# Editing a minibinder against a Phycisphaerae anti-sigma factor antagonist

The target, an anti-sigma factor antagonist from a Phycisphaerae bacterium: MAETRSPLTVTNHKDIAVVEFRESKILDELNILQIQQSLNELITSRDRCKILLDFANVEHLTSAALGMLINVNNSIRSQNGQLRLASIRPQLLEVFTITKLNKLFRILPTREEALASFE

The starting 69-residue binder: QKFRKLALFFADIMKYYLRNNPSEKAKDLYNRLKDFADKFNKGIDPEDEESRREELEELFDEVIEALSQ

Predicted starting complex, target first:
């Protein structure tokens, strides 16, 4: 019997999985691998998944976390799913623009706008 | 100095990506990011800063294009 605590809080808004992060600092590689594993399980449990990642609680992102997001994006795209990133703090949003990763992801200012953006 | 840090930051992103997505294209881009950072070990001439920024931005564009496929 595993006592592993999920790094994610997942709620449903219709057919959209709204994902929040339990930890405000997504810094170490072990935590990031656990997050990626949990997201992959969510993705494979759904047909053409709709995933909203809500970053409201996230204060810090590392290069490994960004690599994880790229992997998750690829997994979602491979099954014709949709990914939205929401509520990214201005300081963190700059990291996306400097690396041009904002061109790879659909980023919206709020959870509500992201929910409305799913096709 | 700041360009070196940025190139290394993106190289670390690619390093994590490569664990799940080994490819010759991704490995090439990773190595080019590291090579770019190595040019700054001894510093850069201030007159070259704009050219180096443009070089780095083009490399980022190539990386993003590769990641979009």
């Amino acid at each position: 019997m595993a006592e592993t605590r999920s790094p994610l809080t997942v709620t449903n808004h219709k057919d959209i999985a709204v994902v929040e992060f339990r930890e405000s600092k997504i810094l170490d590689e072990l935590n990031i691998l656990q997050i990626q594993q949990s997201l992959n399980e969510l993705i494979t449990s759904r047909d053409r998944c709709k995933i909203l990642l809500d970053f409201a609680n996230v204060e810090h992102l590392t290069s490994a976390a960004l690599g994880m997001l790229i992997n998750v994006n690829n997994s979602i795209r491979s099954q014709n799913g949709q990914l939205r990133l929401a509520s990214i703090r201005p300081q963190l949003l700059e990291v996306f623009t400097i690396t041009k990763l904002n061109k790879l992801f659909r980023i919206l200012p709020t959870r509500e706008e992201a929910l409305a953006s799913f096709e | 100095q700041k360009f070196r840090k940025l190139a290394l930051f993106f190289a670390d992103i690619m390093k994590y990506y490569l664990r799940n997505n080994p490819s010759e294209k991704a490995k090439d881009l990773y190595n080019r990011l590291k090579d770019f950072a190595d040019k700054f070990n001894k510093g850069i001439d201030p007159e070259d800063e704009e050219s180096r920024r443009e070089e780095l931005e083009e490399l980022f564009d190539e990386v993003i294009e590769a990641l979009s496929q």

Binder helix 1 lay across a largely hydrophobic target surface including Leu66, Ile70, Val95 and Thr99, while helix 3 ran past the target's Lys100 loop and Leu104. All structures and binding effects here were computed, not measured. Each candidate was compared with the baseline, the best design so far.

## The hydrophobic face and its rim

L6H/F60Y/L67R replaced Leu6, which touched target Ile98; Phe60, on target Thr99 and Lys100; and Leu67, on target Ile70 and Leu104. Predicted affinity stood far below the baseline's. No reliable pose emerged, though a charged arginine would plausibly suit those greasy neighbors poorly.

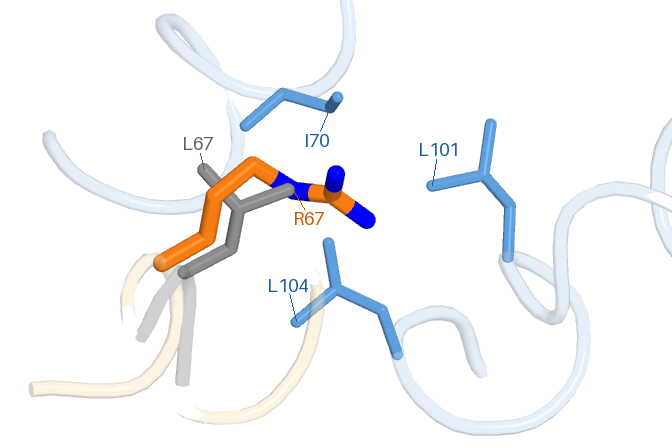
L67R beside target Ile70, Leu101 and Leu104, with the old side chain gray, the new orange and target residues blue. Each close-up shows one of several predicted models, with close polar atoms joined by dashes; the description keeps to bonds found in a majority of the models.

F9T/F60E/D61N changed Phe60, along with Phe9, nestled among target Thr62, Ser63, Leu66, Val95 and Thr99, and Asp61, salt-bridged to target Lys100. Our model estimated that binding diminished sharply. The complex could not be placed confidently; losing both rings and the salt bridge may have removed too much support.

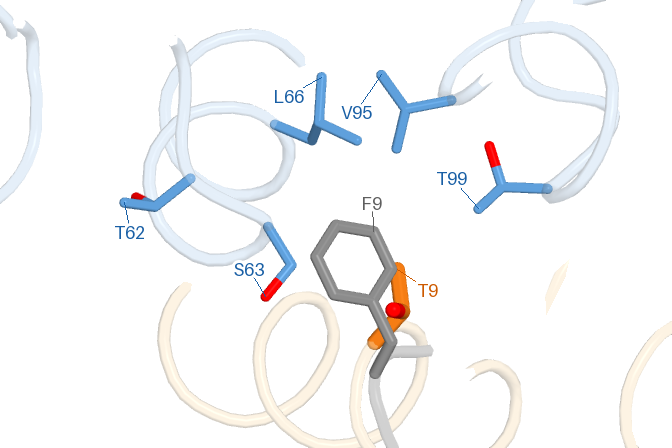
F9T near target Ser63, Leu66, Val95 and Thr99.

Y16E/R19K/S68A altered Tyr16, which covered target Ile32, Leu33, Ala64, Gly67 and Met68 and hydrogen-bonded to Gln36. Arg19 had paired with target Glu29, and Ser68 had a backbone hydrogen bond with target Arg77. The edits seemed to hurt predicted binding. Lys19 kept the salt bridge, Ala68 only grazed the target, and Glu16 retained Ala64 and Gly67, perhaps bringing unwelcome charge to a nonpolar spot.

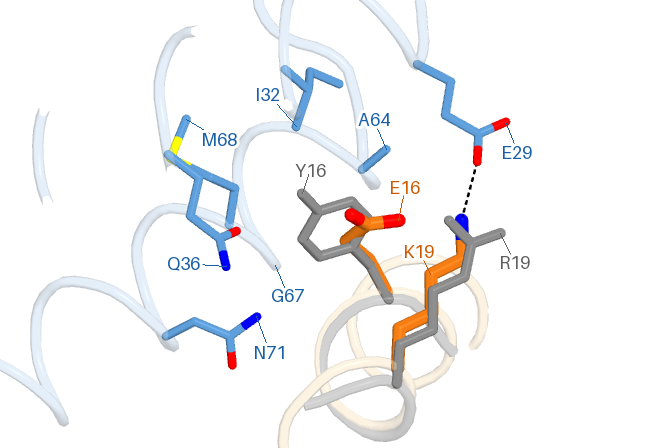
Y16E/R19K with target Glu29, Gln36, Ala64 and Gly67.

Y17V/F60W/D61Y replaced Tyr17, resting on target Ile70, and Phe60 and Asp61, both against target Lys100. The computed effect on binding was detrimental. Val17 touched target Gly67 and Ile70, and Trp60 hydrogen-bonded to the target's Thr99 backbone. Tyr61 made no lasting contact, so the lost salt bridge was one possible cost.

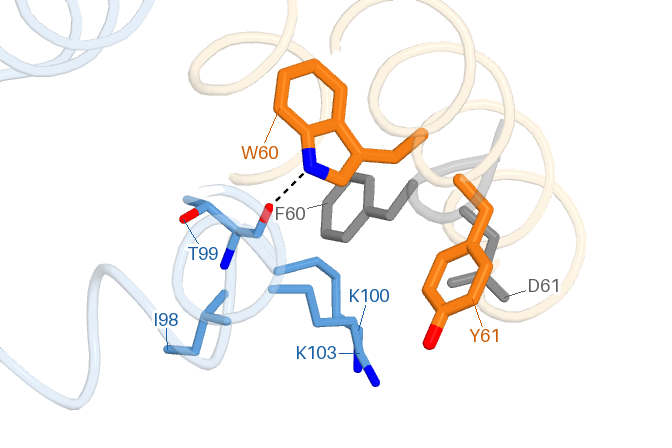
F60W/D61Y beside target Thr99 and Lys100.

F10L/Y16F/E57R changed Phe10, on target Thr99; Tyr16, with its bond to target Gln36; and Glu57, just brushing target Lys100. Benchmarked against the baseline, it ranked far lower for predicted binding. Leu10 lost steady contact, and Phe16 kept the packing without the hydrogen bond. Arg57 put positive charge beside Lys100, probably repelling it.

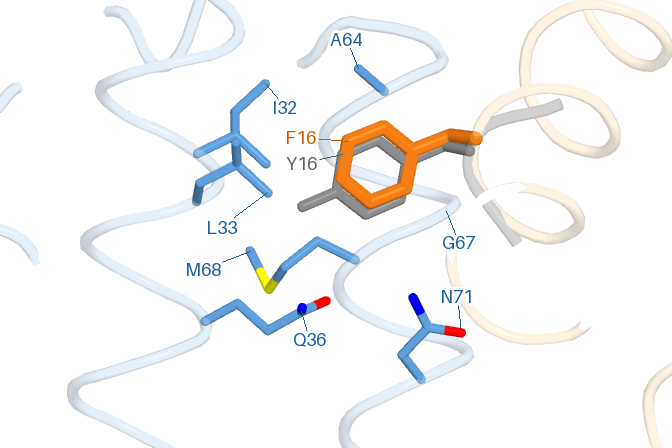
Y16F among target Ile32, Leu33, Gln36 and Met68.

## Helix 1 and its neighbors

F9A/Y17M/R19E removed Phe9 from target Leu66 and Val95, Tyr17 from target Ile70, and Arg19 from target Glu29. Modelled affinity fell far below the baseline's. With no trustworthy pose, one could only infer that alanine left a gap and that Glu19 turned attraction into repulsion.

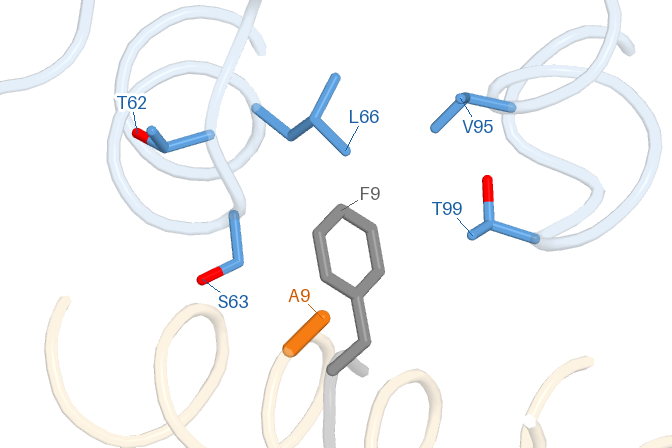
F9A near target Leu66, Val95 and Thr99.

F9Y/Y16G/L67F edited Phe9 in its hollow, Tyr16 over target Ala64 and Gly67, and Leu67 against target Ile70 and Leu104. Our model estimated much weaker binding. The pose was again uncertain. Glycine tends to loosen helices, and a hydroxyl may have fitted the hollow badly.

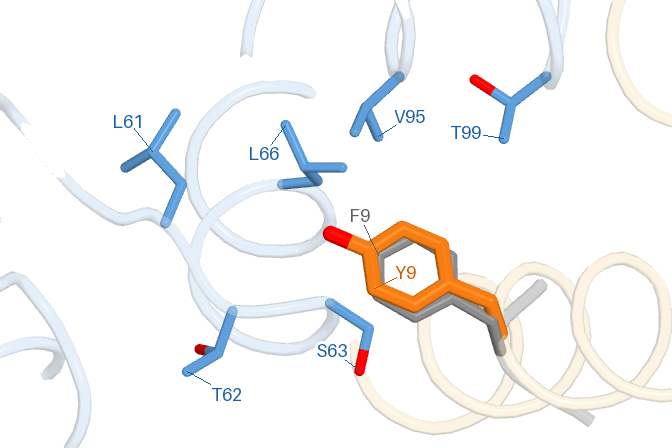
F9Y near target Ser63, Leu66 and Val95.

F9W/F10R/F60Y replaced Phe9, Phe10 and Phe60, which all touched target Thr99. This seemed to hurt predicted binding badly. Trp9 hydrogen-bonded to target Ser63 but no longer packed on Leu66, and Arg10 approached target Lys100. Arg10 and Tyr60 bonded to the target's backbone, while binder Tyr16 lost target Ile32, Leu33 and Gln36. Shifted packing and charge repulsion probably outweighed the new bonds.

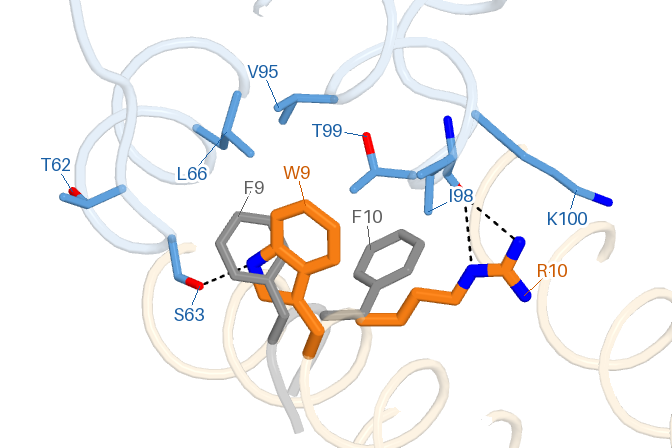
F9W/F10R with target Ser63, Ile98, Thr99 and Lys100.

F10M/Y16N/N21T changed Phe10 on target Thr99, the broadly packed Tyr16, and Asn21, hydrogen-bonded to target Asn71. The predicted effect on binding was favorable, and all three edits entered the baseline. Met10 and Thr21 preserved their predecessors' contacts, Asn16 touched only target Ala64, and binder Tyr17 gained a hydrogen bond to target Asn74. The contacts did not readily explain the gain, but the ring at position 16 was evidently dispensable in this combination.

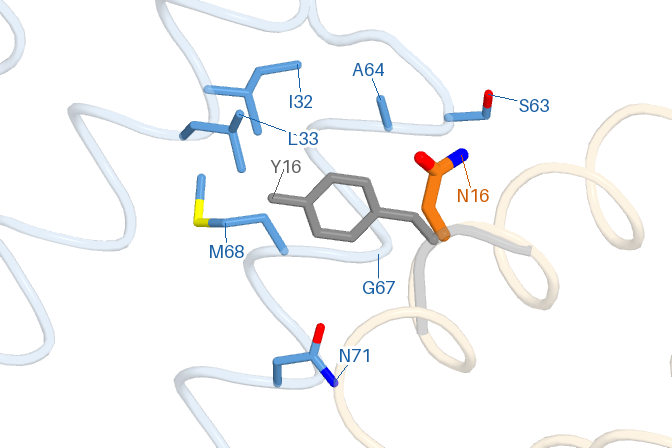
Y16N near target Ile32, Ala64 and Gly67.

F9Y/L67A/Q69R altered Phe9, still on target Leu66 and Val95; Leu67, on target Ile70 and Leu104; and Gln69, skimming target Arg77. Against the new baseline, it ranked far lower for computed binding. Tyr9 kept the same neighbors, Ala67 and Arg69 scarcely reached the target, and a salt bridge from binder Glu57 to target Lys100 disappeared. Lost packing at 67 or the added hydroxyl could have been responsible.

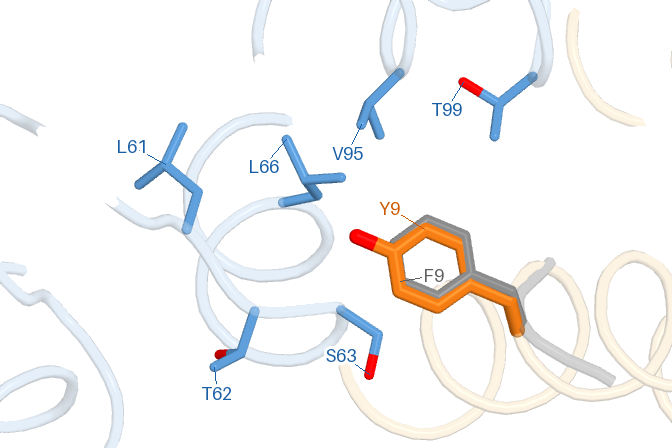
F9Y among target Ser63, Leu66, Val95 and Thr99.

## The asparagine edge

N20E/L56V/V63T changed Asn20, hydrogen-bonded to target Asn71, plus Leu56 and Val63, neither in steady target contact. Expected affinity stood below the baseline's. Glu20 merely leaned on Asn71, and binder Tyr17 lost its bond to target Asn74. Val56 and Thr63 stayed off the interface, though such beta-branched residues might have unsettled helix 3.

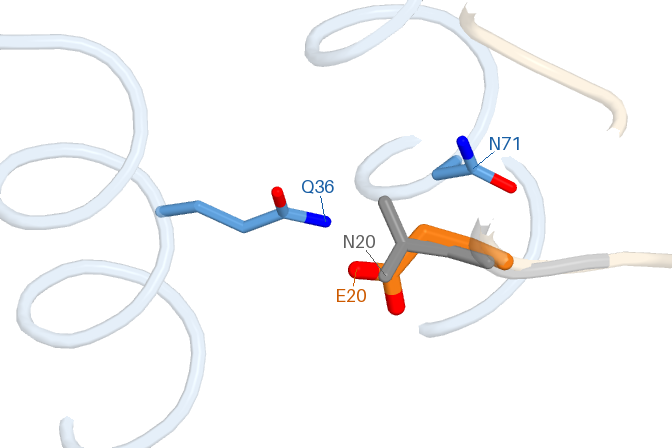
N20E near target Gln36 and Asn71.

Y17S/E57M/F60Y replaced Tyr17, which packed on target Ile70 and bonded to Asn71 and Asn74. Glu57 had paired with target Lys100, and Phe60 had covered target Ile98 through Lys100. Our model estimated a steep loss of binding. Ser17 touched target Gly67 and Ile70 without those bonds, Met57 met Lys100 without a salt bridge, and Tyr60 packed as before. Binder Arg19 and Thr21 also lost their partners, suggesting a wider loosening of polar contacts.

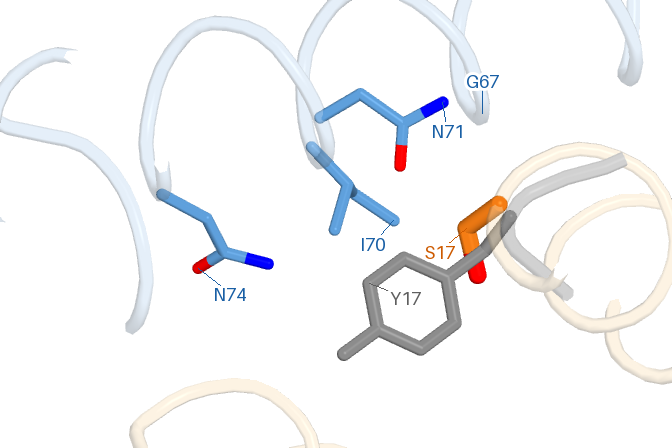
Y17S with target Ile70, Asn71 and Asn74.

F9T/M10Q/Y17Q put polar residues in place of Phe9 and Met10, both on target Thr99, and Tyr17, on target Ile70. Predicted binding seemed to suffer greatly. Thr9 touched only target Ser63, while Gln10 and Gln17 hydrogen-bonded to target Thr99 and Asn71, respectively. Binder Asn16, Arg19 and Thr21 lost contacts. The new bonds apparently could not replace hydrophobic packing.

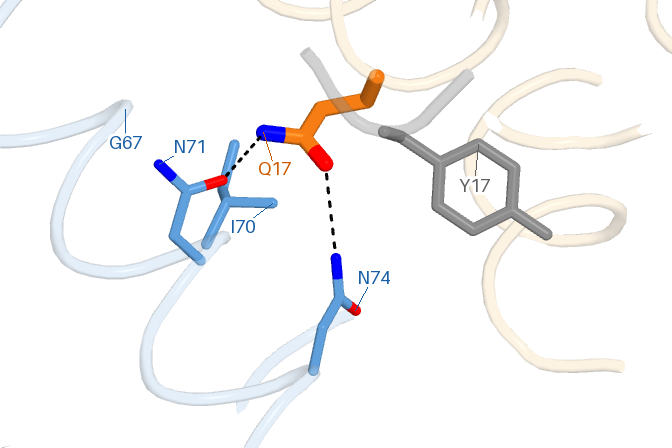
Y17Q near target Ile70, Asn71 and Asn74, with the old binder overlaid on the new pose.

## The Lys100 loop and adjoining surface

M14I/E57D/F60Q changed Met14, which had no steady target contact; Glu57, paired with target Lys100; and Phe60, on target Ile98 through Lys100. The modelled effect on binding was favorable, and these edits joined the baseline. Ile14 stayed off the interface, Asp57 added a backbone hydrogen bond to the salt bridge, and Gln60 bonded to the target's Ile98 backbone. Binder Ile64 reached target Leu104, and binder Leu67 took over from Tyr17 in bonding to target Asn74. Helix 3 may have seated better, though no edit could be credited alone.

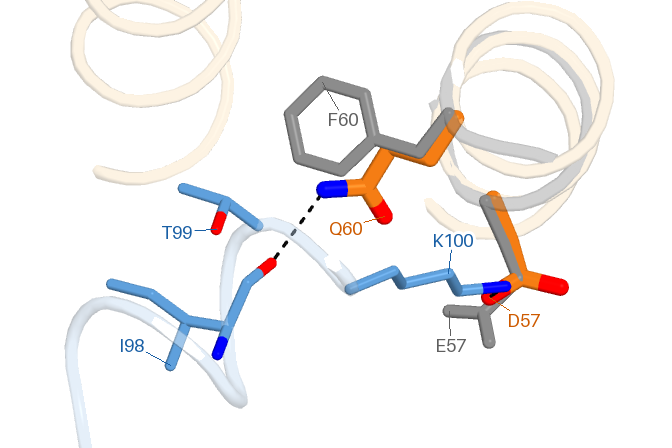
E57D/F60Q beside target Ile98, Thr99 and Lys100.

F9L/F40A/I64L altered Phe9 in its hollow, Phe40 away from the interface, and Ile64 on target Lys100, Leu101 and Leu104. It ranked lower than the updated baseline for predicted binding. Leu9 kept only target Thr99, and Leu64 traded target Leu104 for Lys103. Binder Leu67 also lost Leu104, and Ser68 lost target Arg77. Helix 3 may have slipped, or Ala40 may have weakened the binder's fold.

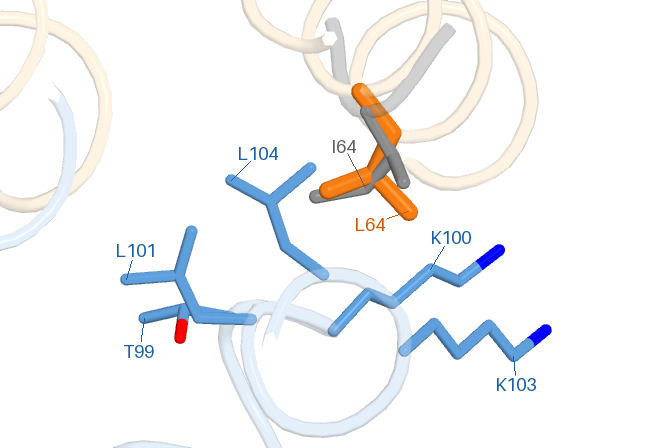
I64L near target Leu101, Lys103 and Leu104.

F9L/L67F/S68A changed Phe9 again, with Leu67, on target Ile70 and Leu104, and Ser68, on target Arg77. Computed affinity stood about level with the baseline's, and the edits were not kept. Leu9 again touched only target Thr99, Phe67 added target Leu101, and Ala68 kept the backbone bond. Either leucine was tolerable at 9, or extra packing at 67 offset it.

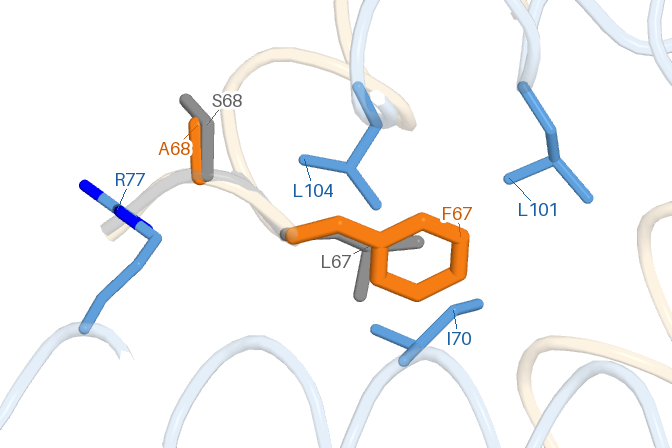
L67F/S68A with target Ile70, Arg77, Leu101 and Leu104.

L6S/F9V/I64F replaced Leu6 on target Ile98, Phe9 on target Leu66 and its neighbors, and Ile64 on target Leu101 and Leu104. Our model estimated greatly diminished binding. Ser6 bonded to the Ile98 backbone, but Val9 lost Leu66 and Phe64 lost Leu104. Binder Lys5 gained a salt bridge to target Glu94 while Tyr17 and Thr21 released target Asn71, suggesting that helix 1 had shifted.

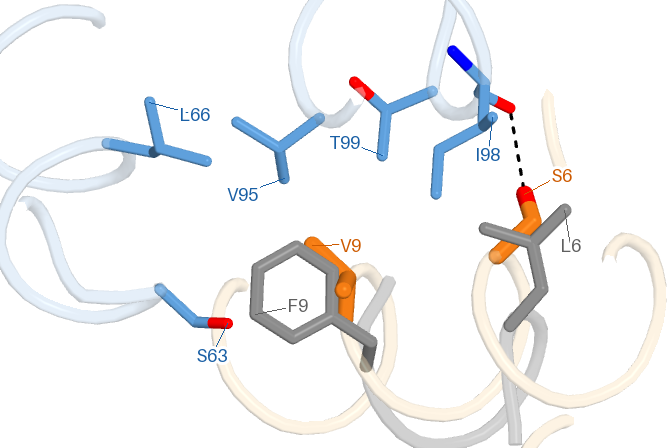
L6S/F9V near target Leu66, Val95 and Ile98.

## What the target wants

The best design carried F10M/M14I/Y16N/N21T/E57D/F60Q and had a confidently modelled interface, with predicted binding far better than at the start.

Its sequence: QKFRKLALFMADIIKNYLRNTPSEKAKDLYNRLKDFADKFNKGIDPEDEESRREELDELQDEVIEALSQ

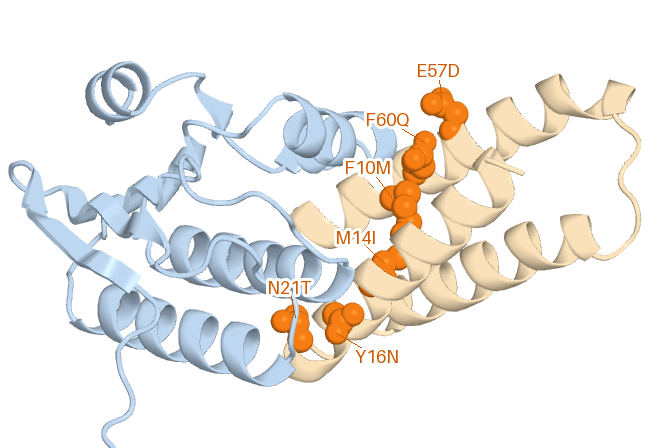
The final complex, with the target pale blue, the binder pale orange and changed side chains as orange spheres.

The predictions favored hydrophobic binder residues at the center: Phe9 against target Leu66, Val95 and Thr99, supported by Leu6, Met10 and the never-edited Ile13. They also favored Tyr17 over target Ile70, and Ile64 and Leu67 against target Leu104. Leucine at 9 and phenylalanine at 67 were tolerated together, alongside S68A.

Around the rim, they favored acidic residues at binder positions 57 and 61 for target Lys100, glutamine at 60 for the Ile98 backbone, and a positive residue at 19 for target Glu29. Compact, neutral Asn16 and Thr21 suited target Ala64 and Asn71, respectively.

Candidates fared poorly with small residues, tyrosine or tryptophan at 9, any tested replacement of Tyr17, arginine or alanine at 67, or arginine near target Lys100. Because edits always came in groups, these preferences remained inferences about individual positions.